Fitting a nanobody to a GCN5-related N-acetyltransferase

Exposed backbone needs hydrogen-bond partners, proline and tryptophan rings need nonpolar cover, and charged side chains are costly to pull out of water. This site on the GCN5-related N-acetyltransferase of Ferrimonas balearica posed all three problems within one patch of loops and strands. Every structure and binding outcome below was predicted by computation, and none was measured.

Target sequence: MNGISAHWLSPVQAPLASRFYAAEGQKERARRDERIAVLRDADGTIIAAARLSPRGDAWLLRALQVARHCQGQGLARQLMQFVLSQPQPLWCFSLPHLQPFYRSLGFVVPDAAGVPAAIADPFAAYCRTQPLVILYAPGAD

Starting nanobody (VHH): QLQLVESGGGLVQAGGSMRLSCAASRNIDNDVVGWHRQAPGKQRELVAKIYKRFTYYADSVKGRFTISRDNTKNTVYLQMNSLKVEDTAVYYCAAYDMSEGKKYWGQGTQVTVSS

Predicted complex (target, then binder):
């Protein structure tokens, strides 16, 4: 992927990610209290984004999205490899068919006793409308 | 911008205990702080890390080592119990500053476990 680079957006740059999501037809909005990772092409255009949302003391992966015209090129993996290269622990609510993707990146099924309420409570709410699995990555060394 | 100073290392007999301290030059409540070690001829490995109330331990130290912190002193501790000769290494403190996206390292403290 020549000319593609990964970046953390600063808090004041959150609207750039929100515009990316809107252009991709998503209702997701990036917030200033989130960590927002993006891929930019050689022209500086955002072509993938992910939100890491604080939930109490935990961080939850939200809204992993690749621009439709760039899909099928491994960019979701590339962005997640950048995110997971950081020591930060990260939680994820995965659709069942995406579990192999997240597990290949190092996410694991956590012990139930190890899931904090700040993750378990919103998980229960999300599961009322779709089947999901809680996954956890401890972050890089 | 962030300085980390380890202390508490030294010589200890197998089966003994030792506590390492990592003092930070600023508040580290929002940082991921960890202990790594490097034995002679080995790669550096993560031993334990702490972020807020979340801890992680390498399998080789689970049940024997405990990481903790005192935010009023900007200090993270590694309590090492039931020490083995295999725990002999230089122990390094590291802190990941999420706002900068940067990792900082201390200079290390030697731990030597004699049989």
């Amino acid at each position: 992927m020549n000319g593609i680079s990964a970046h953390w957006l600063s808090p004041v740059q959150a609207p750039l990610a929100s515009r990316f999501y809107a252009a991709e037809g998503q209702k997701e909005r990036a917030r200033r209290d989130e960590r927002i990772a993006v891929l930019r092409d050689a022209d500086g255009t955002i072509i993938a984004a992910a939100r890491l949302s604080p939930r109490g003391d935990a961080w939850l992966l939200r809204a992993l999205q690749v621009a439709r015209h760039c899909q099928g090129q491994g960019l979701a993996r590339q962005l997640m490899q950048f995110v997971l290269s950081q020591p930060q622990p990260l939680w994820c609510f995965s659709l069942p068919h995406l579990q192999p993707f997240y597990r290949s990146l190092g996410f694991v099924v956590p012990d139930a006793a190890g899931v904090p309420a700040a993750i378990a409570d919103p998980f229960a709410a999300y599961c009322r409308t779709q089947p999901l699995v809680i996954l956890y990555a401890p972050g890089a060394d | 911008q962030l300085q980390l100073v380890e202390s508490g290392g030294g010589l200890v007999q197998a089966g003994g205990s030792m506590r390492l301290s990592c003092a930070a030059s600023r508040n580290i409540d929002n940082d991921v702080v960890g202990w790594h070690r490097q034995a002679p001829g080995k790669q550096r490995e993560l031993v334990a890390k702490i972020y807020k109330r979340f801890t992680y331990y390498a399998d080789s130290v689970k049940g024997r080592f405990t990481i903790s912190r005192d935010n009023t002193k900007n200090t993270v501790y590694l309590q090492m119990n039931s020490l083995k000769v295999e725990d002999t290494a230089v122990y390094y403190c590291a802190a990941y500053d999420m706002s900068e996206g940067k990792k900082y390292w201390g200079q290390g403290t030697q731990v030597t476990v004699s049989s």

Numbering ran sequentially along each chain, with no antibody scheme. In the starting model, the binder's CDR2 hydrogen-bonded to target backbone through K49 and set Y51, F54 and Y56 against a surface rich in rings. From CDR3, Y96 and M98 lay near the target's R35 and its Q86 to Q88 loop. This design served as the first lead.

1. Under F54I in CDR2 and M98V in CDR3, predicted binding was severely impaired. The binder's F54 had rested against target D57, A58 and P116, while M98 had touched target R35 and Q88 and hydrogen-bonded to R35 through its backbone. Both swaps shortened a nonpolar side chain, possibly leaving gaps, but the mutant could not be placed reliably on the target.

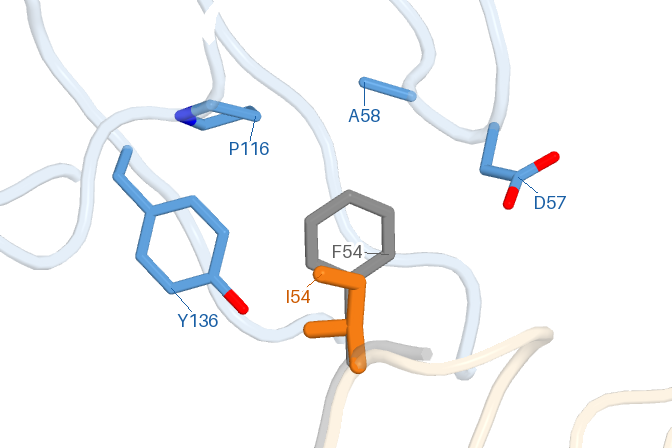
F54I is overlaid on the earlier design's pose, with the old side chain gray, the new one orange and target D57, A58, P116 and Y136 blue. Here and below, any dashes link polar atoms that lie close in one sampled model; the text goes by what most predictions agree on, which may be fewer bonds.

2. Once F54I was introduced alone, the nanobody became a weaker binder in the prediction. Its placement was again uncertain. A flat ring probably covered target A58 and P116 better than a branched chain could. The loss was smaller than in the double mutant, suggesting that M98V had added harm there.

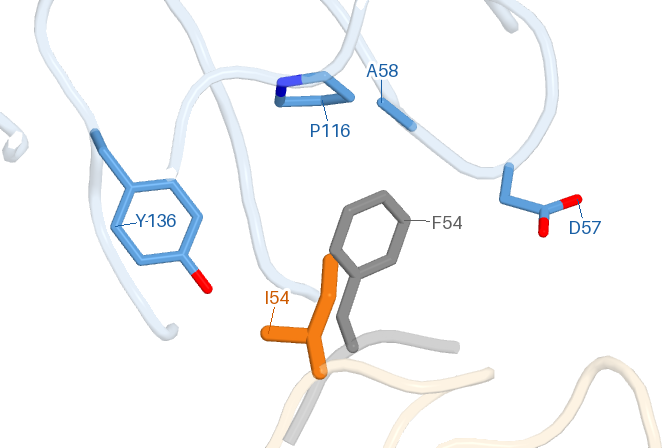
F54I is shown beside target D57, A58, P116 and Y136.

3. The K49L mutant was compared with the current lead, still the starting design, and its modelled binding was judged far worse. This CDR2 lysine had hydrogen-bonded to the backbone of target P87, P138, G139 and A140. Leucine offered no side-chain donor for those carbonyls, which plausibly explained why no dependable binding geometry emerged.

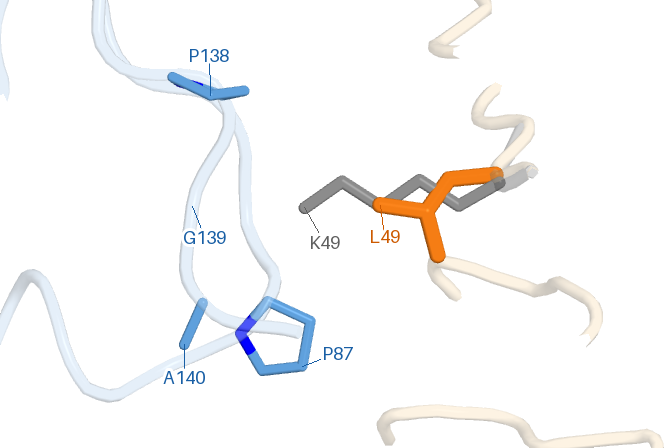
K49L is overlaid on the earlier design's pose, near target P87, P138, G139 and A140.

4. The computed binding call for Y96F with M98I, both in CDR3, was a gain. Position 96 gave up its hydrogen bonds to target R35 and Q86 but kept its ring against Q86 and P87. The binder's I98 retained methionine's contacts and also reached target W59. Better nonpolar packing may have outweighed the lost hydroxyl, although neither swap was tested alone. Both were carried forward.

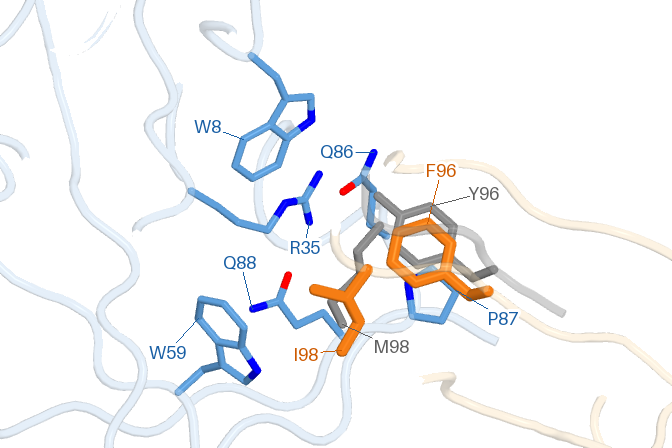
Y96F and M98I are shown among target W8, R35, W59, Q86, P87 and Q88.

5. Predicted binding under I98H was greatly impaired. Isoleucine had nestled against target R35, W59 and Q88, whereas the histidine mutant found no convincing position. A polar, planar ring probably suited this spot less well than a compact hydrocarbon, and I98 stayed.

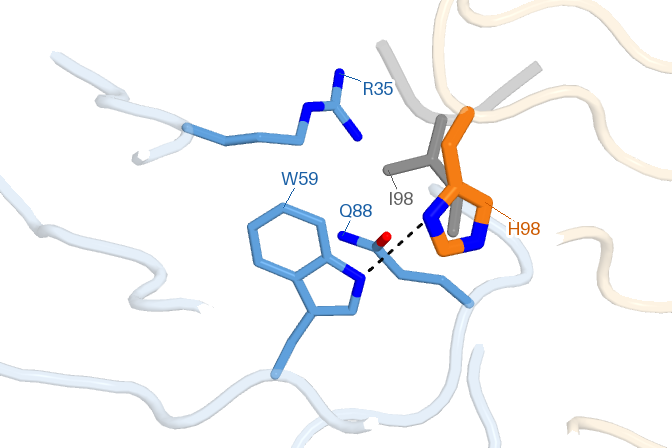
I98H is shown with target R35, W59 and Q88.

6. With V32E in CDR1 and G101A in CDR3, the nanobody was predicted to become a much weaker binder. Its V32 had leaned on target P87, and G101 had only grazed target R35 and Q86. Pressing a charge against proline may have been costly, but the complex was too uncertain to show this, and the two effects could not be separated.

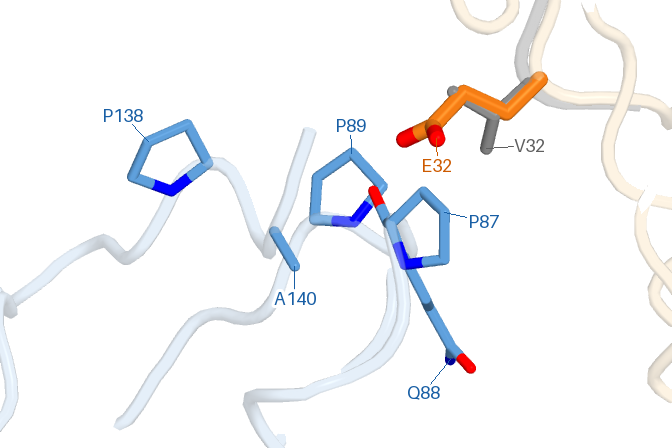
V32E is overlaid on the earlier design's pose, near target P87, Q88, P89, P138 and A140.

7. The mutant carrying V32W and the CDR2 swap K52H was judged far worse than the current lead in predicted binding. In the lead, K52 had formed a salt bridge with target D57. A mostly neutral histidine would weaken that pairing, and tryptophan might crowd target P87. Without a trustworthy placement, either explanation remained possible.

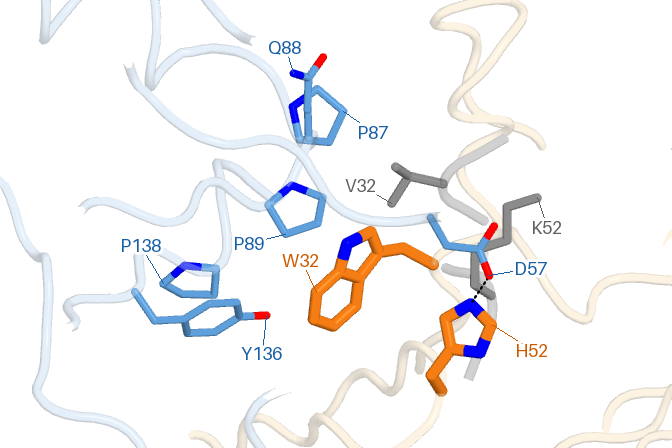
V32W and K52H are shown with target D57, P87, Q88, P89, Y136 and P138.

8. For G101D, the predicted binding call was a gain. Where glycine had scarcely reached the target, aspartate hydrogen-bonded to Q86, whose amide is a natural donor to a carboxylate. Elsewhere, the binder's V32 and Y51 picked up target Q88 and F54 reached target P89, while K49 lost its packing against P138. The new bond and this resettling probably both helped. G101D joined the lead.

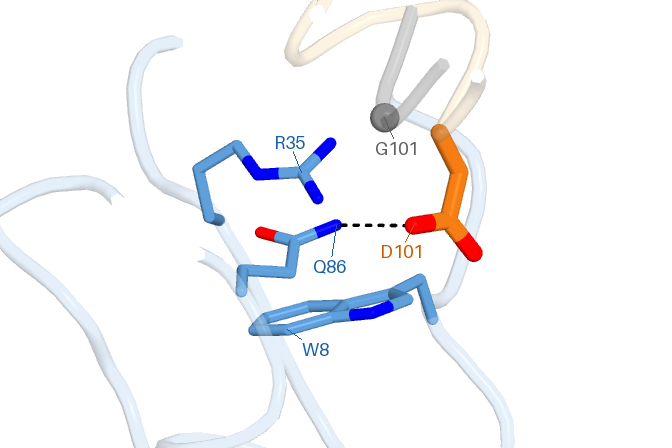
G101D is shown beside target W8, R35 and Q86.

9. Modelled binding under K52P and I98L was heavily impaired. In the current lead, K52 had touched target D57, and I98 had touched target R35 and Q88. Proline may have strained CDR2, and leucine's different branching may have fitted poorly, but the mutant's own contacts could not be read with confidence.

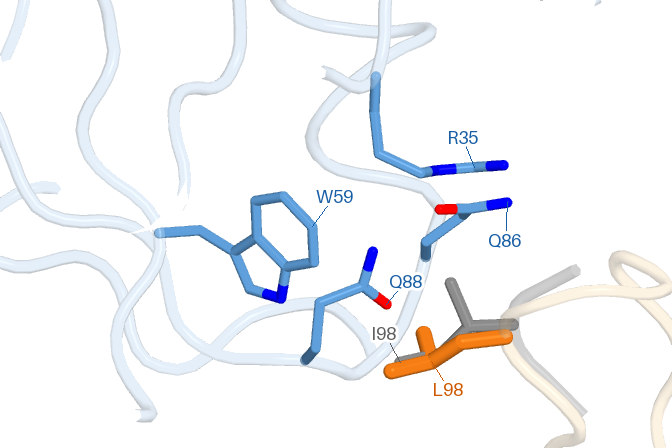
I98L is overlaid on the earlier design's pose, near target R35, W59, Q86 and Q88.

10. Once T55I in CDR2 and I98V were introduced, the nanobody was expected to bind far more weakly. Position 55 made no lasting target contact in either form. Valine at 98, one carbon smaller, kept target R35 but lost Q88. That suggested too little reach, although an indirect effect of T55I on its loop could not be excluded.

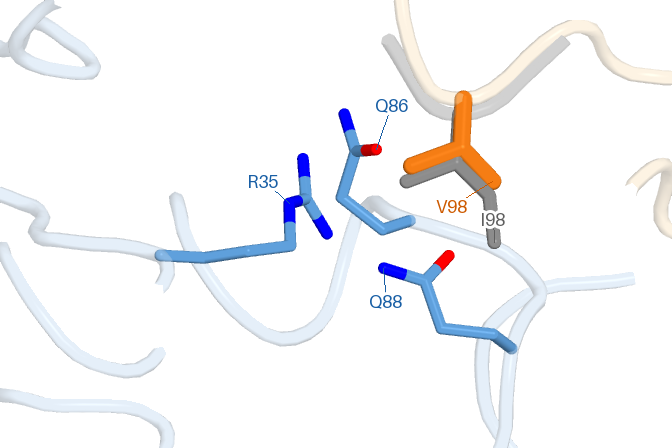
I98V is shown with target R35, Q86 and Q88.

11. The mutant combining R53H in CDR2 with S99W in CDR3 was set against the current lead, and its computed binding was judged better. Arginine had merely brushed target D57 and P116, whereas histidine lay against D57 and hydrogen-bonded to it. Serine had lacked a steady partner, whereas tryptophan spread across target E34, R35 and W59, a surface suited to a broad ring. Either swap or both could have supplied the gain, and both were kept.

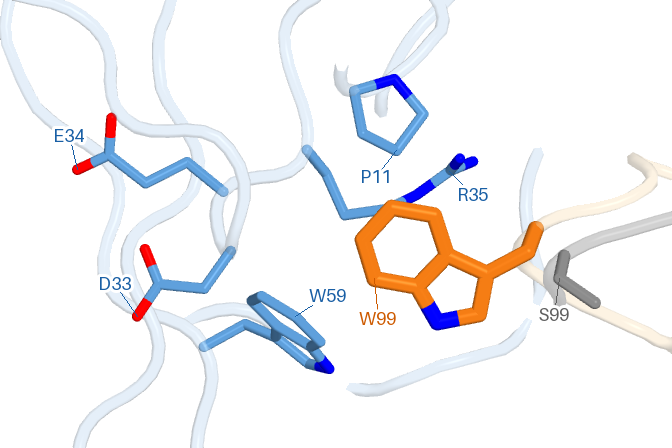
S99W is shown among target P11, D33, E34, R35 and W59.

12. The modelled binding call for K52R with F96H was essentially no change. The binder's R52 stayed against target D57 and added a hydrogen bond to its backbone, while H96 kept target P87 but let go of Q86. The swaps may have offset each other, or each may have mattered little. Neither was adopted.

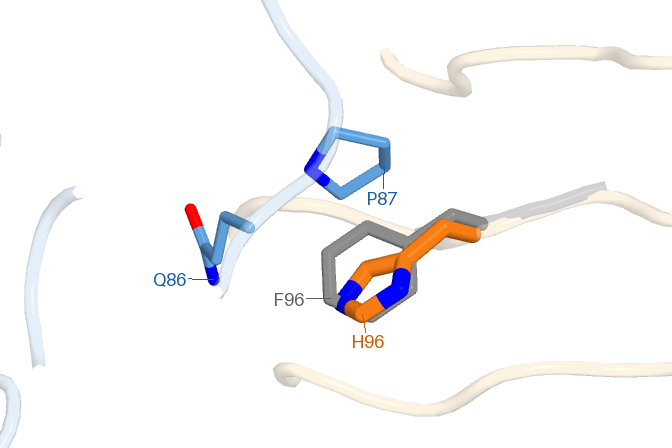
F96H is shown beside target Q86 and P87.

13. Under K52N and W99P, predicted binding was sharply impaired, and no reliable complex emerged. Asparagine removed the positive charge beside target D57. Proline removed the ring that had covered target E34, R35 and W59, and may also have distorted CDR3.

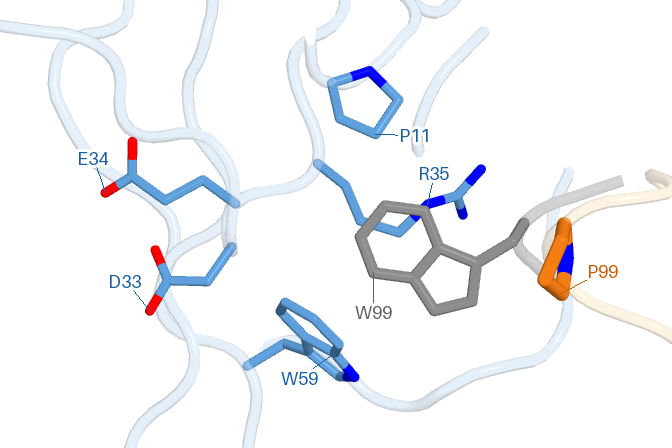
W99P, from the mutant also carrying K52N, is shown with target P11, D33, E34, R35 and W59.

14. With K52G and W99P, the nanobody became a much weaker binder in the model. Its G52 hardly reached target D57, and P99 held no stable contact. The binder's F54 shifted from target D57, A58 and P116 to Y136, while H53 gained a backbone hydrogen bond to D57. Two large losses sharing W99P cast suspicion on it, but both mutants had also lost K52.

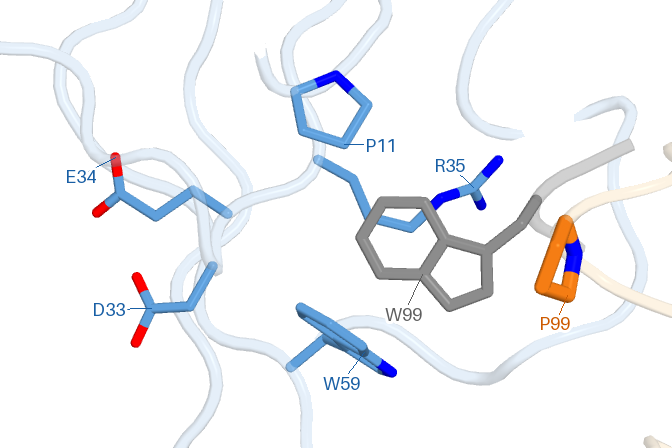
W99P, from the mutant also carrying K52G, is shown with target P11, D33, E34, R35 and W59.

15. The mutant with F96T and D101V was judged far worse than the current lead in computed binding. Threonine kept target P87 but lost Q86. Valine touched Q86 but gave up aspartate's hydrogen bond to it and its contact with target W8. The binder's Y51 also lost target Q88. Both swaps seemed to loosen the hold on the same loop, so neither could be blamed alone.

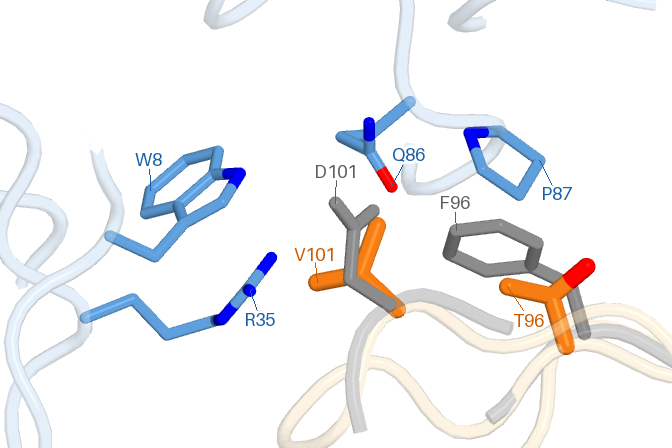
F96T and D101V are shown with target W8, R35, Q86 and P87.

16. The predicted binding call for I98T was a large loss. Threonine kept the backbone hydrogen bond to target R35 and the contact with Q88, but lost the backbone bond to Q86 and the packing against W59. The neighbouring binder residue W99 also parted from W59. Isoleucine's nonpolar bulk therefore appeared to support a small cluster around that target tryptophan.

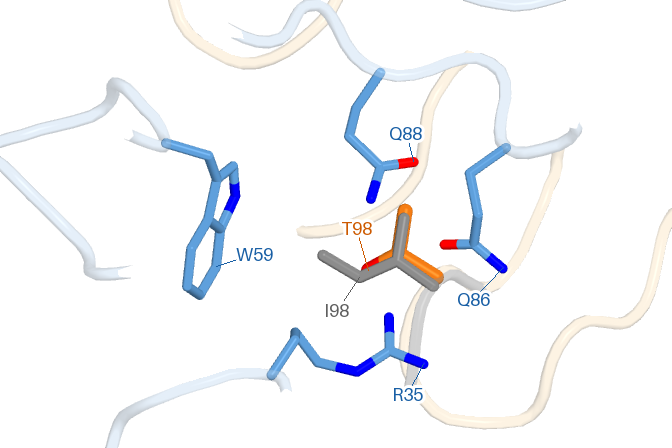
I98T is shown with target R35, W59, Q86 and Q88.

The best design overall was mutant 11, carrying R53H, Y96F, M98I, S99W and G101D. It was predicted to bind far better than the start, and its interface was modelled with confidence.

Final sequence: QLQLVESGGGLVQAGGSMRLSCAASRNIDNDVVGWHRQAPGKQRELVAKIYKHFTYYADSVKGRFTISRDNTKNTVYLQMNSLKVEDTAVYYCAAFDIWEDKKYWGQGTQVTVSS

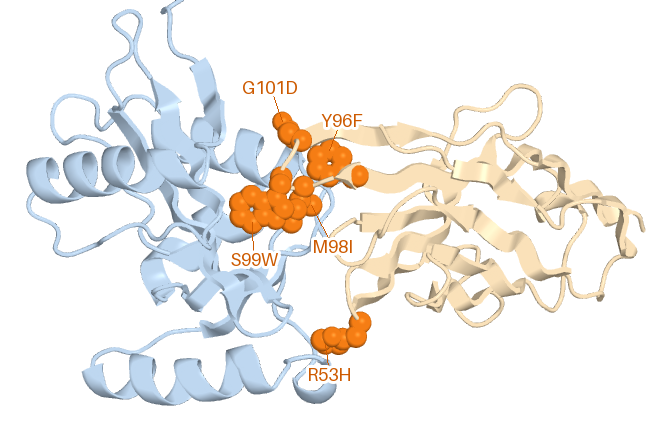
The whole final complex is shown with the target pale blue, the binder pale orange and the side chains that differ from the start as orange spheres.

In the binder's CDR2, the predictions favored lysine at 49 to bond with target backbone and an aromatic ring at 54 over target A58 and P116. In CDR3, they favored isoleucine at 98 against target W59 and Q88, and aspartate at 101 as a partner for target Q86. Phenylalanine at 96, histidine at 53 and tryptophan at 99 were favored within paired swaps. Paired swaps also hinted at keeping a small nonpolar residue at 32 and a long positive one at 52, beside target D57. The binder's L46, Y51 and Y56 contributed contacts but were never varied.

The predictions argued most directly against leucine at 49, isoleucine at 54 and polar side chains at 98, and less certainly against proline at 52 or 99 and charge or bulk at 32. Overall, they favored close nonpolar cover for the target's rings, with hydrogen-bonding groups placed where its backbone, D57 and Q86 could meet them.